Q: The target is a RidA family protein from Actinomycetes.

Target sequence: MAGNDEAVTPPPAPAYRRINDLVLLSGQVGVDALWRVVGPDFEDEARQVFRNIATTLAEVDCTLADAVFVRTYLSDFAYFAAFNDVWRAVFGDSPPARTTVQAGLHPPFRIECEVVAAVPPGAAGSPGR

Starting minibinder: MLDKWVKVYIYKLEDKETGVKVKAVVFIVENEKGEYYWELQASAKEGKQLNGPGGEEKFKTLEEAKEAAKEAAFEFLEKVAKEEQ

Predicted structure:
């Protein structure tokens, strides 16, 4: 069951790591600002994953258009068609490369995404290493 | 079927006294009627994700929705920057 009021404990990991022009995001999940899973519909949780990806990418002045690869983990492939609907709504005609697999996710998550993005030259404004 | 994200924008605010930097992401959304609205989410210091207000009004053009969203984004960022102090 998803979309409840109980907050999930954030993982002990940075939101992203950068090497040269590549940004690798930690797995993104569909939580709100209080770390509660957005729902109850799967589509709402999945859209929230992409909102969180977008705001994380904004920290390095990237947008979803800069994503080059997305690996998606679904707790149940019954969600696959709904995920594709969200994917089309988010990326339209210019999606990144993707892989989608079924995996045991930490409850209550139904979806988690890993993202690799490419930073265009001169887009930096964030402190890198 | 699902409303589509047709454009994504980033707006930034820096509080020059504290150096606090806050960013908002605006999603311009098109519904099945070809009307436009926006969604807003910010991130703040240490990567905190902050839900912003949604746009309630529908617009006939993307440009109108963008302009309204930009105003809302900066109002929200000013509040976030104040709260992050």
């Amino acid at each position: 069951m998803a979309g409840n009021d109980e907050a999930v404990t954030p993982p002990p990991a940075p939101a992203y790591r950068r090497i040269n022009d590549l940004v690798l995001l930690s797995g993104q999940v569909g939580v709100d600002a209080l770390w509660r899973v957005v729902g109850p519909d799967f589509e709402d949780e999945a859209r929230q994953v992409f909102r969180n990806i977008a705001t994380t990418l904004a920290e390095v002045d990237c947008t979803l258009a800069d994503a080059v690869f997305v690996r998606t983990y679904l707790s149940d492939f019954a969600y696959f068609a709904a995920f594709n609907d969200v994917w089309r709504a988010v990326f339209g005609d210019s999606p990144p490369a993707r892989t989608t697999v079924q995996a045991g996710l930490h409850p209550p998550f139904r979806i988690e995404c890993e993202v690799v993005a490419a930073v265009p030259p001169g887009a930096a404004g964030s402190p890198g290493r | 079927m699902l409303d589509k994200w047709v454009k994504v924008y980033i707006y930034k605010l820096e509080d020059k006294e504290t150096g606090v930097k806050v960013k908002a992401v605006v999603f311009i959304v098109e519904n099945e009627k070809g009307e436009y609205y926006w969604e807003l989410q910010a991130s703040a210091k240490e990567g905190k994700q902050l839900n912003g207000p949604g746009g309630e009004e529908k617009f006939k053009t993307l440009e109108e929705a963008k302009e309204a969203a930009k105003e809302a984004a900066f109002e929200f960022l000013e509040k976030v920057a104040k709260e992050e102090q």

A: All structures and outcomes here are computed by a structural model, so they are plausible but unconfirmed by measurement.

Q: The first trial makes L2F and L50W in the binder. L2, in a loop, rests against target E43, D85 and V86, while L50 grazes target A33. What happens?

A: The pair is predicted to be very harmful. F2 loses V86, and W50 still only grazes A33. The rigid ring may fit poorly where leucine sat, though either replacement could be responsible.

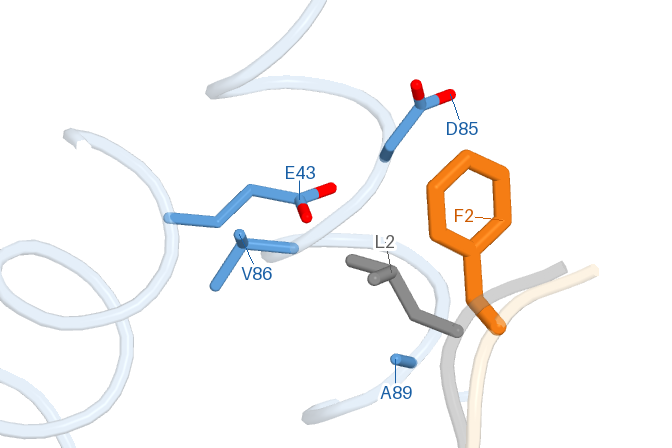
L2F beside target E43, D85 and V86, with the old side chain gray, the new one orange and target residues blue. The close-ups each come from a single predicted structure, whose polar contacts are dashed; only those that persist from model to model count as bonds in the text.

Q: What about V25A with Q49F? Binder V25, on strand 2, touches target A54 and T55; Q49, on strand 4, hydrogen-bonds to target T55 and T56.

A: These are predicted to be harmful. A25 hardly reaches the target, and F49 lies against N52 and T55 without hydrogen bonds. Lost packing and lost polar contacts probably both matter.

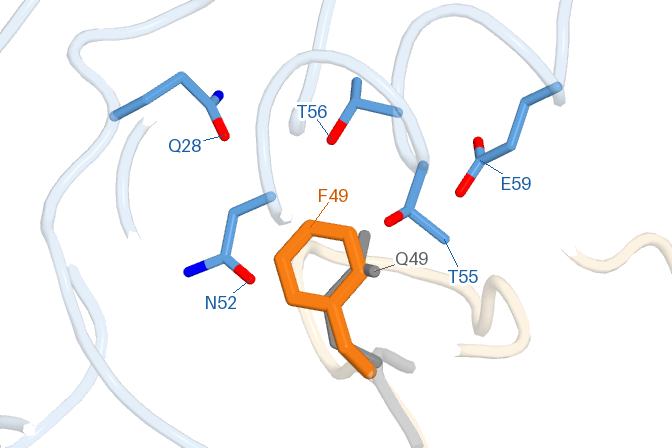
Q49F with target N52, T55 and T56.

Q: Next are W5Y and N51Q. Binder W5, on strand 1, nestles among target R47, F50, R51, L64 and V90, and binder N51 touches target D32.

A: The prediction is that they are harmful. Y5 keeps a backbone hydrogen bond to target A89 but loses F50, R51 and L64, while Q51 has no lasting contact. A single ring probably covers too little of this largely hydrophobic patch.

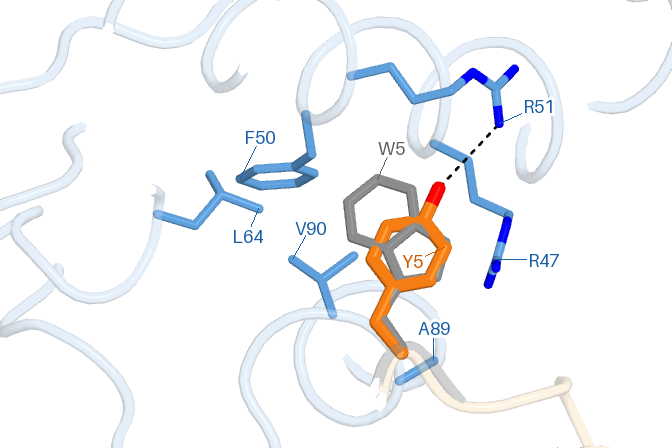
W5Y among target R47, F50, R51, L64 and V90.

Q: And W5F at that same patch, with K21G at a binder position lacking stable target contact?

A: This trial is also predicted to be harmful. F5 loses F50 and L64, as tyrosine did, which suggests that tryptophan's double ring is needed to reach them. Glycine could separately loosen strand 2.

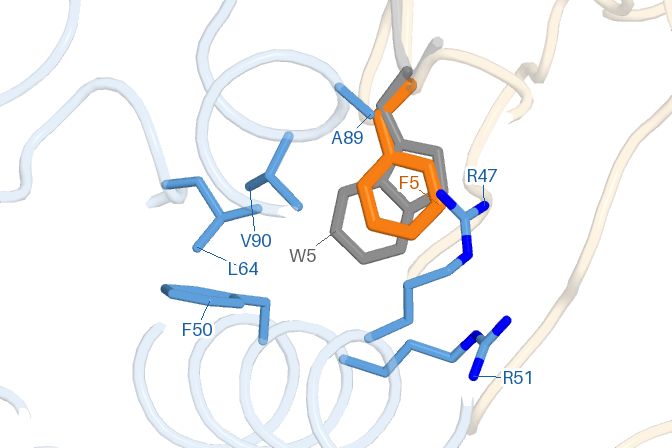
W5F among target R47, F50, R51, L64 and V90.

Q: Now take S43I and G54K. Binder S43, on strand 3, brushes target T55 and E59; G54 sits in a loop without firm contact.

A: Together they are predicted to be helpful, and both enter the template, the best design so far. I43 settles against T55 and E59, while K54 finds no steady partner. Isoleucine suits strands and plausibly fills space that serine leaves empty, though its effect is not isolated.

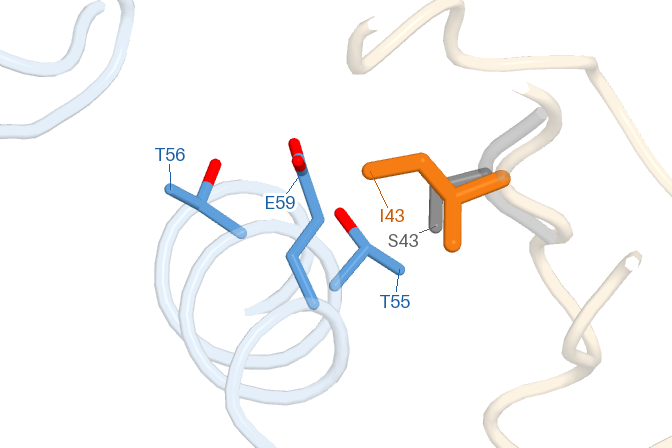
S43I with target T55, T56 and E59.

Q: How do D3E and Q49M fare? Binder D3 hydrogen-bonds through its backbone to target R47, and Q49 now lightly touches target A33, N52, T55 and T56.

A: They are predicted to be harmful. E3 retains the backbone bond, and M49 leans on N52 and T55. As with phenylalanine, a nonpolar side chain may suit these polar neighbours poorly.

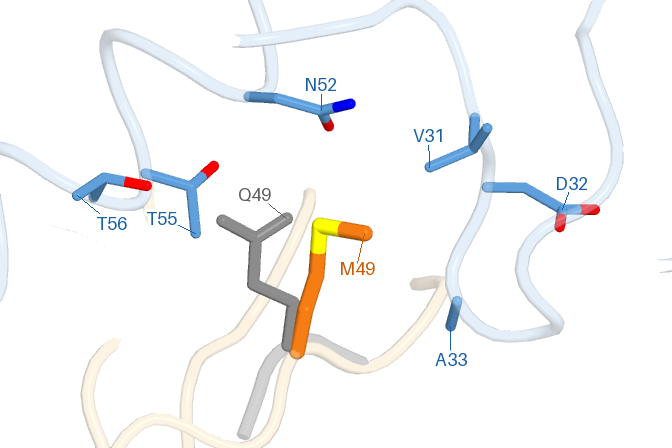
Q49M with target A33, N52, T55 and T56.

Q: Consider K4E and K23R. Binder K4 skims target A89. K23 hydrogen-bonds to the backbone of target A58 and E59 and forms a salt bridge with target D61.

A: The predicted effect is neutral, so the template stays. E4 remains peripheral, and R23 keeps the A58 bond and the salt bridge. Either positive side chain seems to serve.

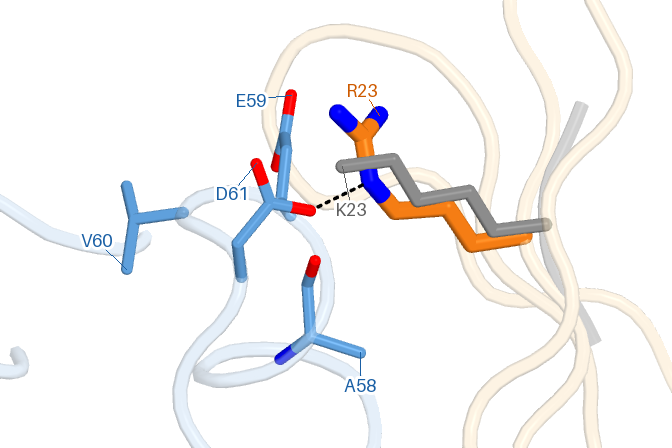
K23R with target A58, E59 and D61.

Q: What of V25M with Q49G? Binder V25 sits against target A54 and T55, and Q49 has only its light contacts.

A: This combination is predicted to be severely harmful. M25 touches the same residues, but the binder shifts, and its Q41 loses hydrogen bonds to target Q48 and N52. Methionine may crowd a snug site, or glycine may weaken strand 4.

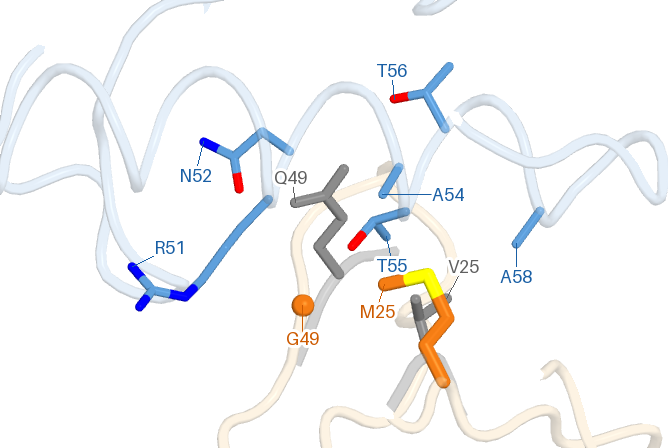
V25M and Q49G with target N52, A54, T55 and T56.

Q: Another trial pairs N51D with F76L. Binder N51 now touches target A33 and hydrogen-bonds to its backbone. F76, in the binder's helix, has no regular target contact.

A: The pair is predicted to be helpful, and the template takes both. D51 keeps the A33 contacts but brings negative charge near target D32, and L76 makes no stable contact. The contacts do not explain the gain.

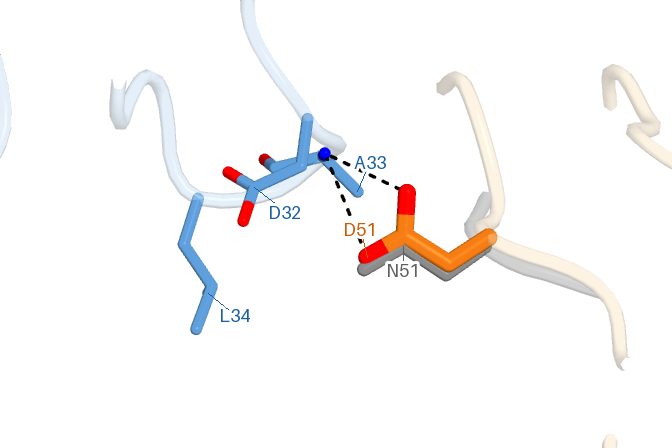
N51D with target D32, A33 and L34.

Q: What about E32K and Q49R? Binder E32, in a loop, has no steady partner; Q49 currently touches target T55 and hydrogen-bonds to T56.

A: They are predicted to be harmless but no improvement. K32 stays unengaged, and R49 trades both threonines for target N52, perhaps an even exchange.

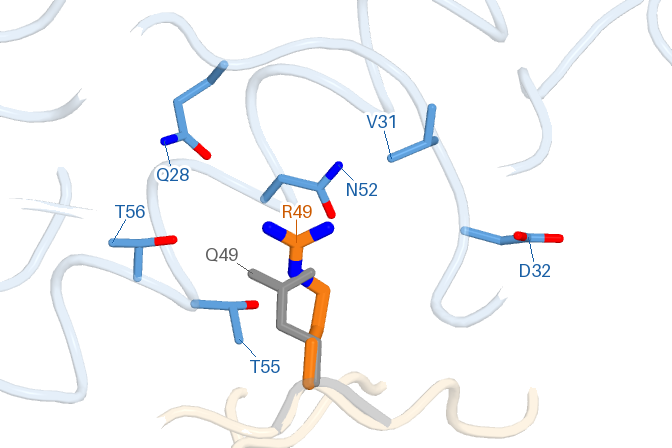
Q49R with target N52, T55 and T56.

Q: And K4L with K12H, both on strand 1? Binder K4 skims target A89, while K12 forms a salt bridge with target D61.

A: The model predicts them to be very harmful. L4 makes fuller contact with A89, but H12 offers D61 only a hydrogen bond. Histidine is mostly uncharged, so the lost salt bridge is the likelier cause.

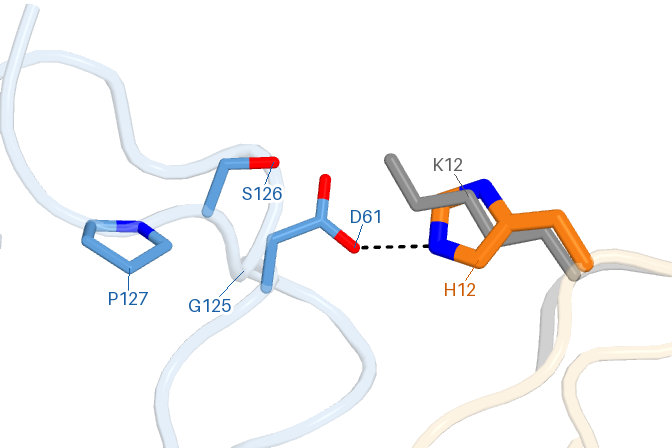
K12H with target D61.

Q: Suppose Q49R, at the position touching target T55 and T56, comes with L62K, at a binder helix position without firm target contact?

A: No real change is predicted, and neither is kept. R49 again moves to target N52, and K62 gains no partner.

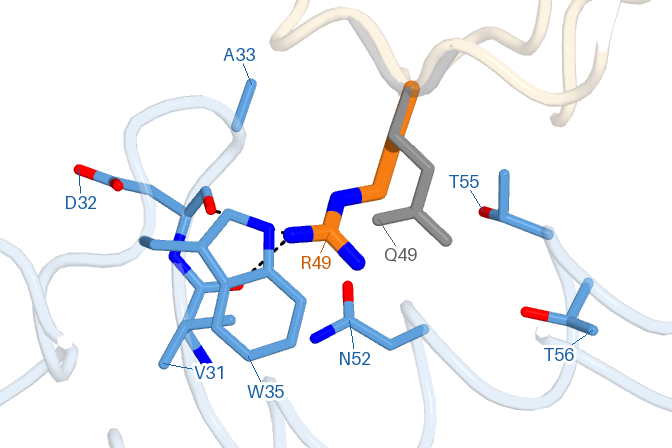
Q49R with target D32, N52, T55 and T56.

Q: What if that same glutamine replacement, Q49R, accompanies A69G, another helix position with no steady contact?

A: This is predicted to be neutral too. R49 touches target N52 and T55, apparently only making up for the lost T56 bond, and G69 stays unengaged.

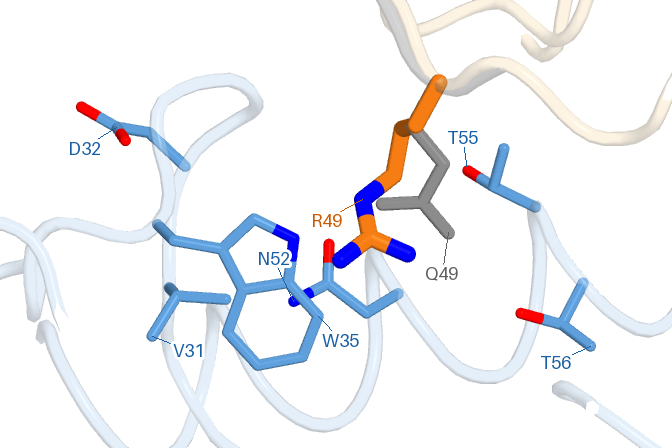
Q49R near target N52, T55 and T56.

Q: And Q49R with P53F, where the binder's strand 4 proline has no lasting target contact?

A: The pair is predicted to be harmless, without benefit. R49 touches target A33 and hydrogen-bonds to N52, while binder D51 loses its bond to A33, which may offset that. F53 finds no partner.

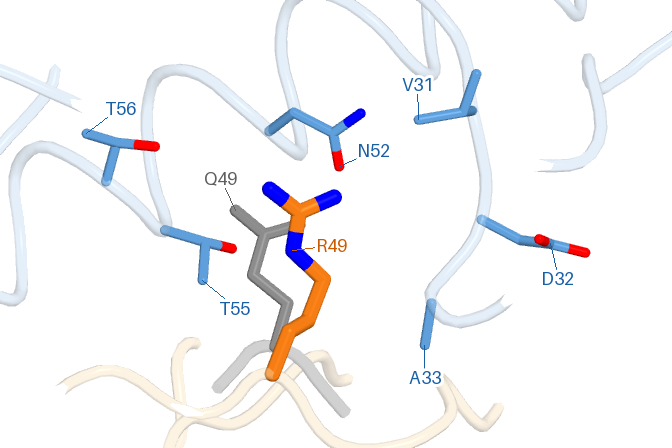
Q49R with target D32, A33 and N52.

Q: How about Q49R with Y11E? Binder Q49 still meets target T55 and T56, and Y11, on strand 1, makes no stable target contact.

A: This pairing is predicted to be helpful, and both join the template. R49 touches both threonines, hydrogen-bonds to T56 and forms a salt bridge with target E59. That bridge, absent from the neutral Q49R trials, may explain the gain. E11 has no steady contact, so any influence is presumably indirect.

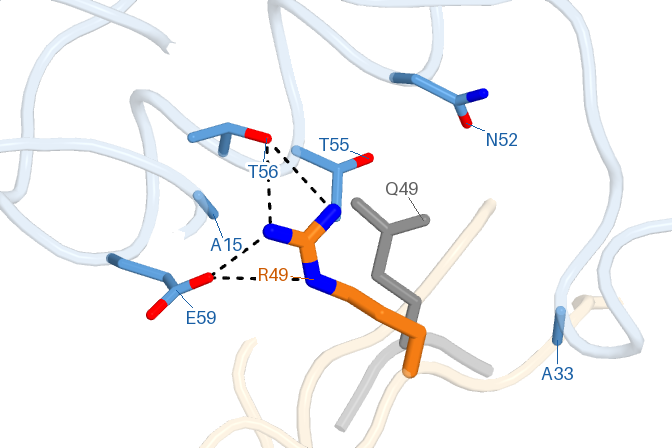
Q49R with target T55, T56 and E59.

Q: What about L2K and I43L? Binder L2 rests against target E43, D85 and V86; binder I43 against target T55, A58 and E59.

A: Their predicted effect is neutral, and the template stands. K2 exchanges its packing for a salt bridge with target E43, which may compensate, and L43 keeps isoleucine's neighbours.

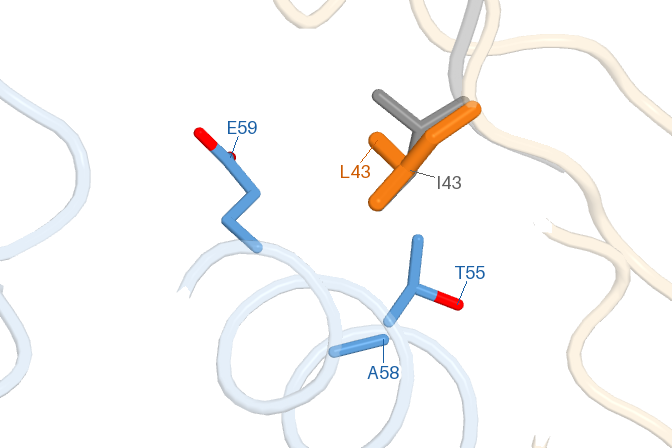
I43L with target T55, A58 and E59.

Q: Which design is best overall?

A: The template carrying Y11E, S43I, Q49R, N51D, G54K and F76L is predicted to be far better than the start, with a confidently modelled interface.

Final sequence: MLDKWVKVYIEKLEDKETGVKVKAVVFIVENEKGEYYWELQAIAKEGKRLDGPKGEEKFKTLEEAKEAAKEAAFELLEKVAKEEQ

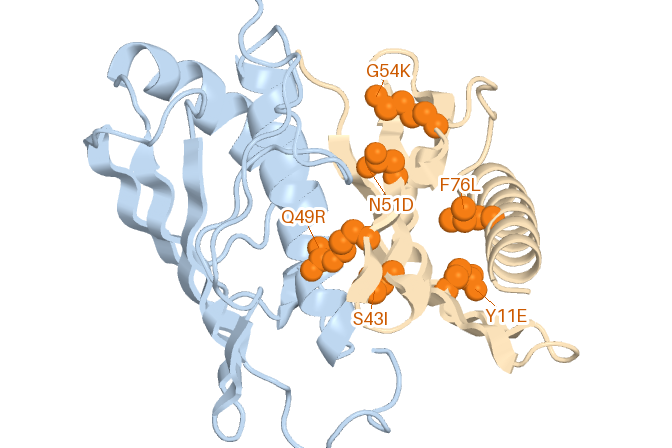
The final complex, with the target pale blue, the binder pale orange and side chains that differ from the start as orange spheres.

Q: What does this target want from a binder?

A: The predictions favor tryptophan at binder position 5, reaching target F50 and L64. Along the target helix bearing R51, A54, T55 and A58, they favor valine at 25 and isoleucine or leucine at 43, alongside the untested F27, E39 and hydrogen-bonding Q41. Target D61 and E59 appear to want positive partners: lysine at 12, lysine or arginine at 23, and arginine at 49 when it reaches E59.

They disfavor smaller rings at 5, resizing 25, losing the charge at 12, phenylalanine at 2, and nonpolar residues or glycine at 49. Every trial makes two replacements, so these preferences remain inferences.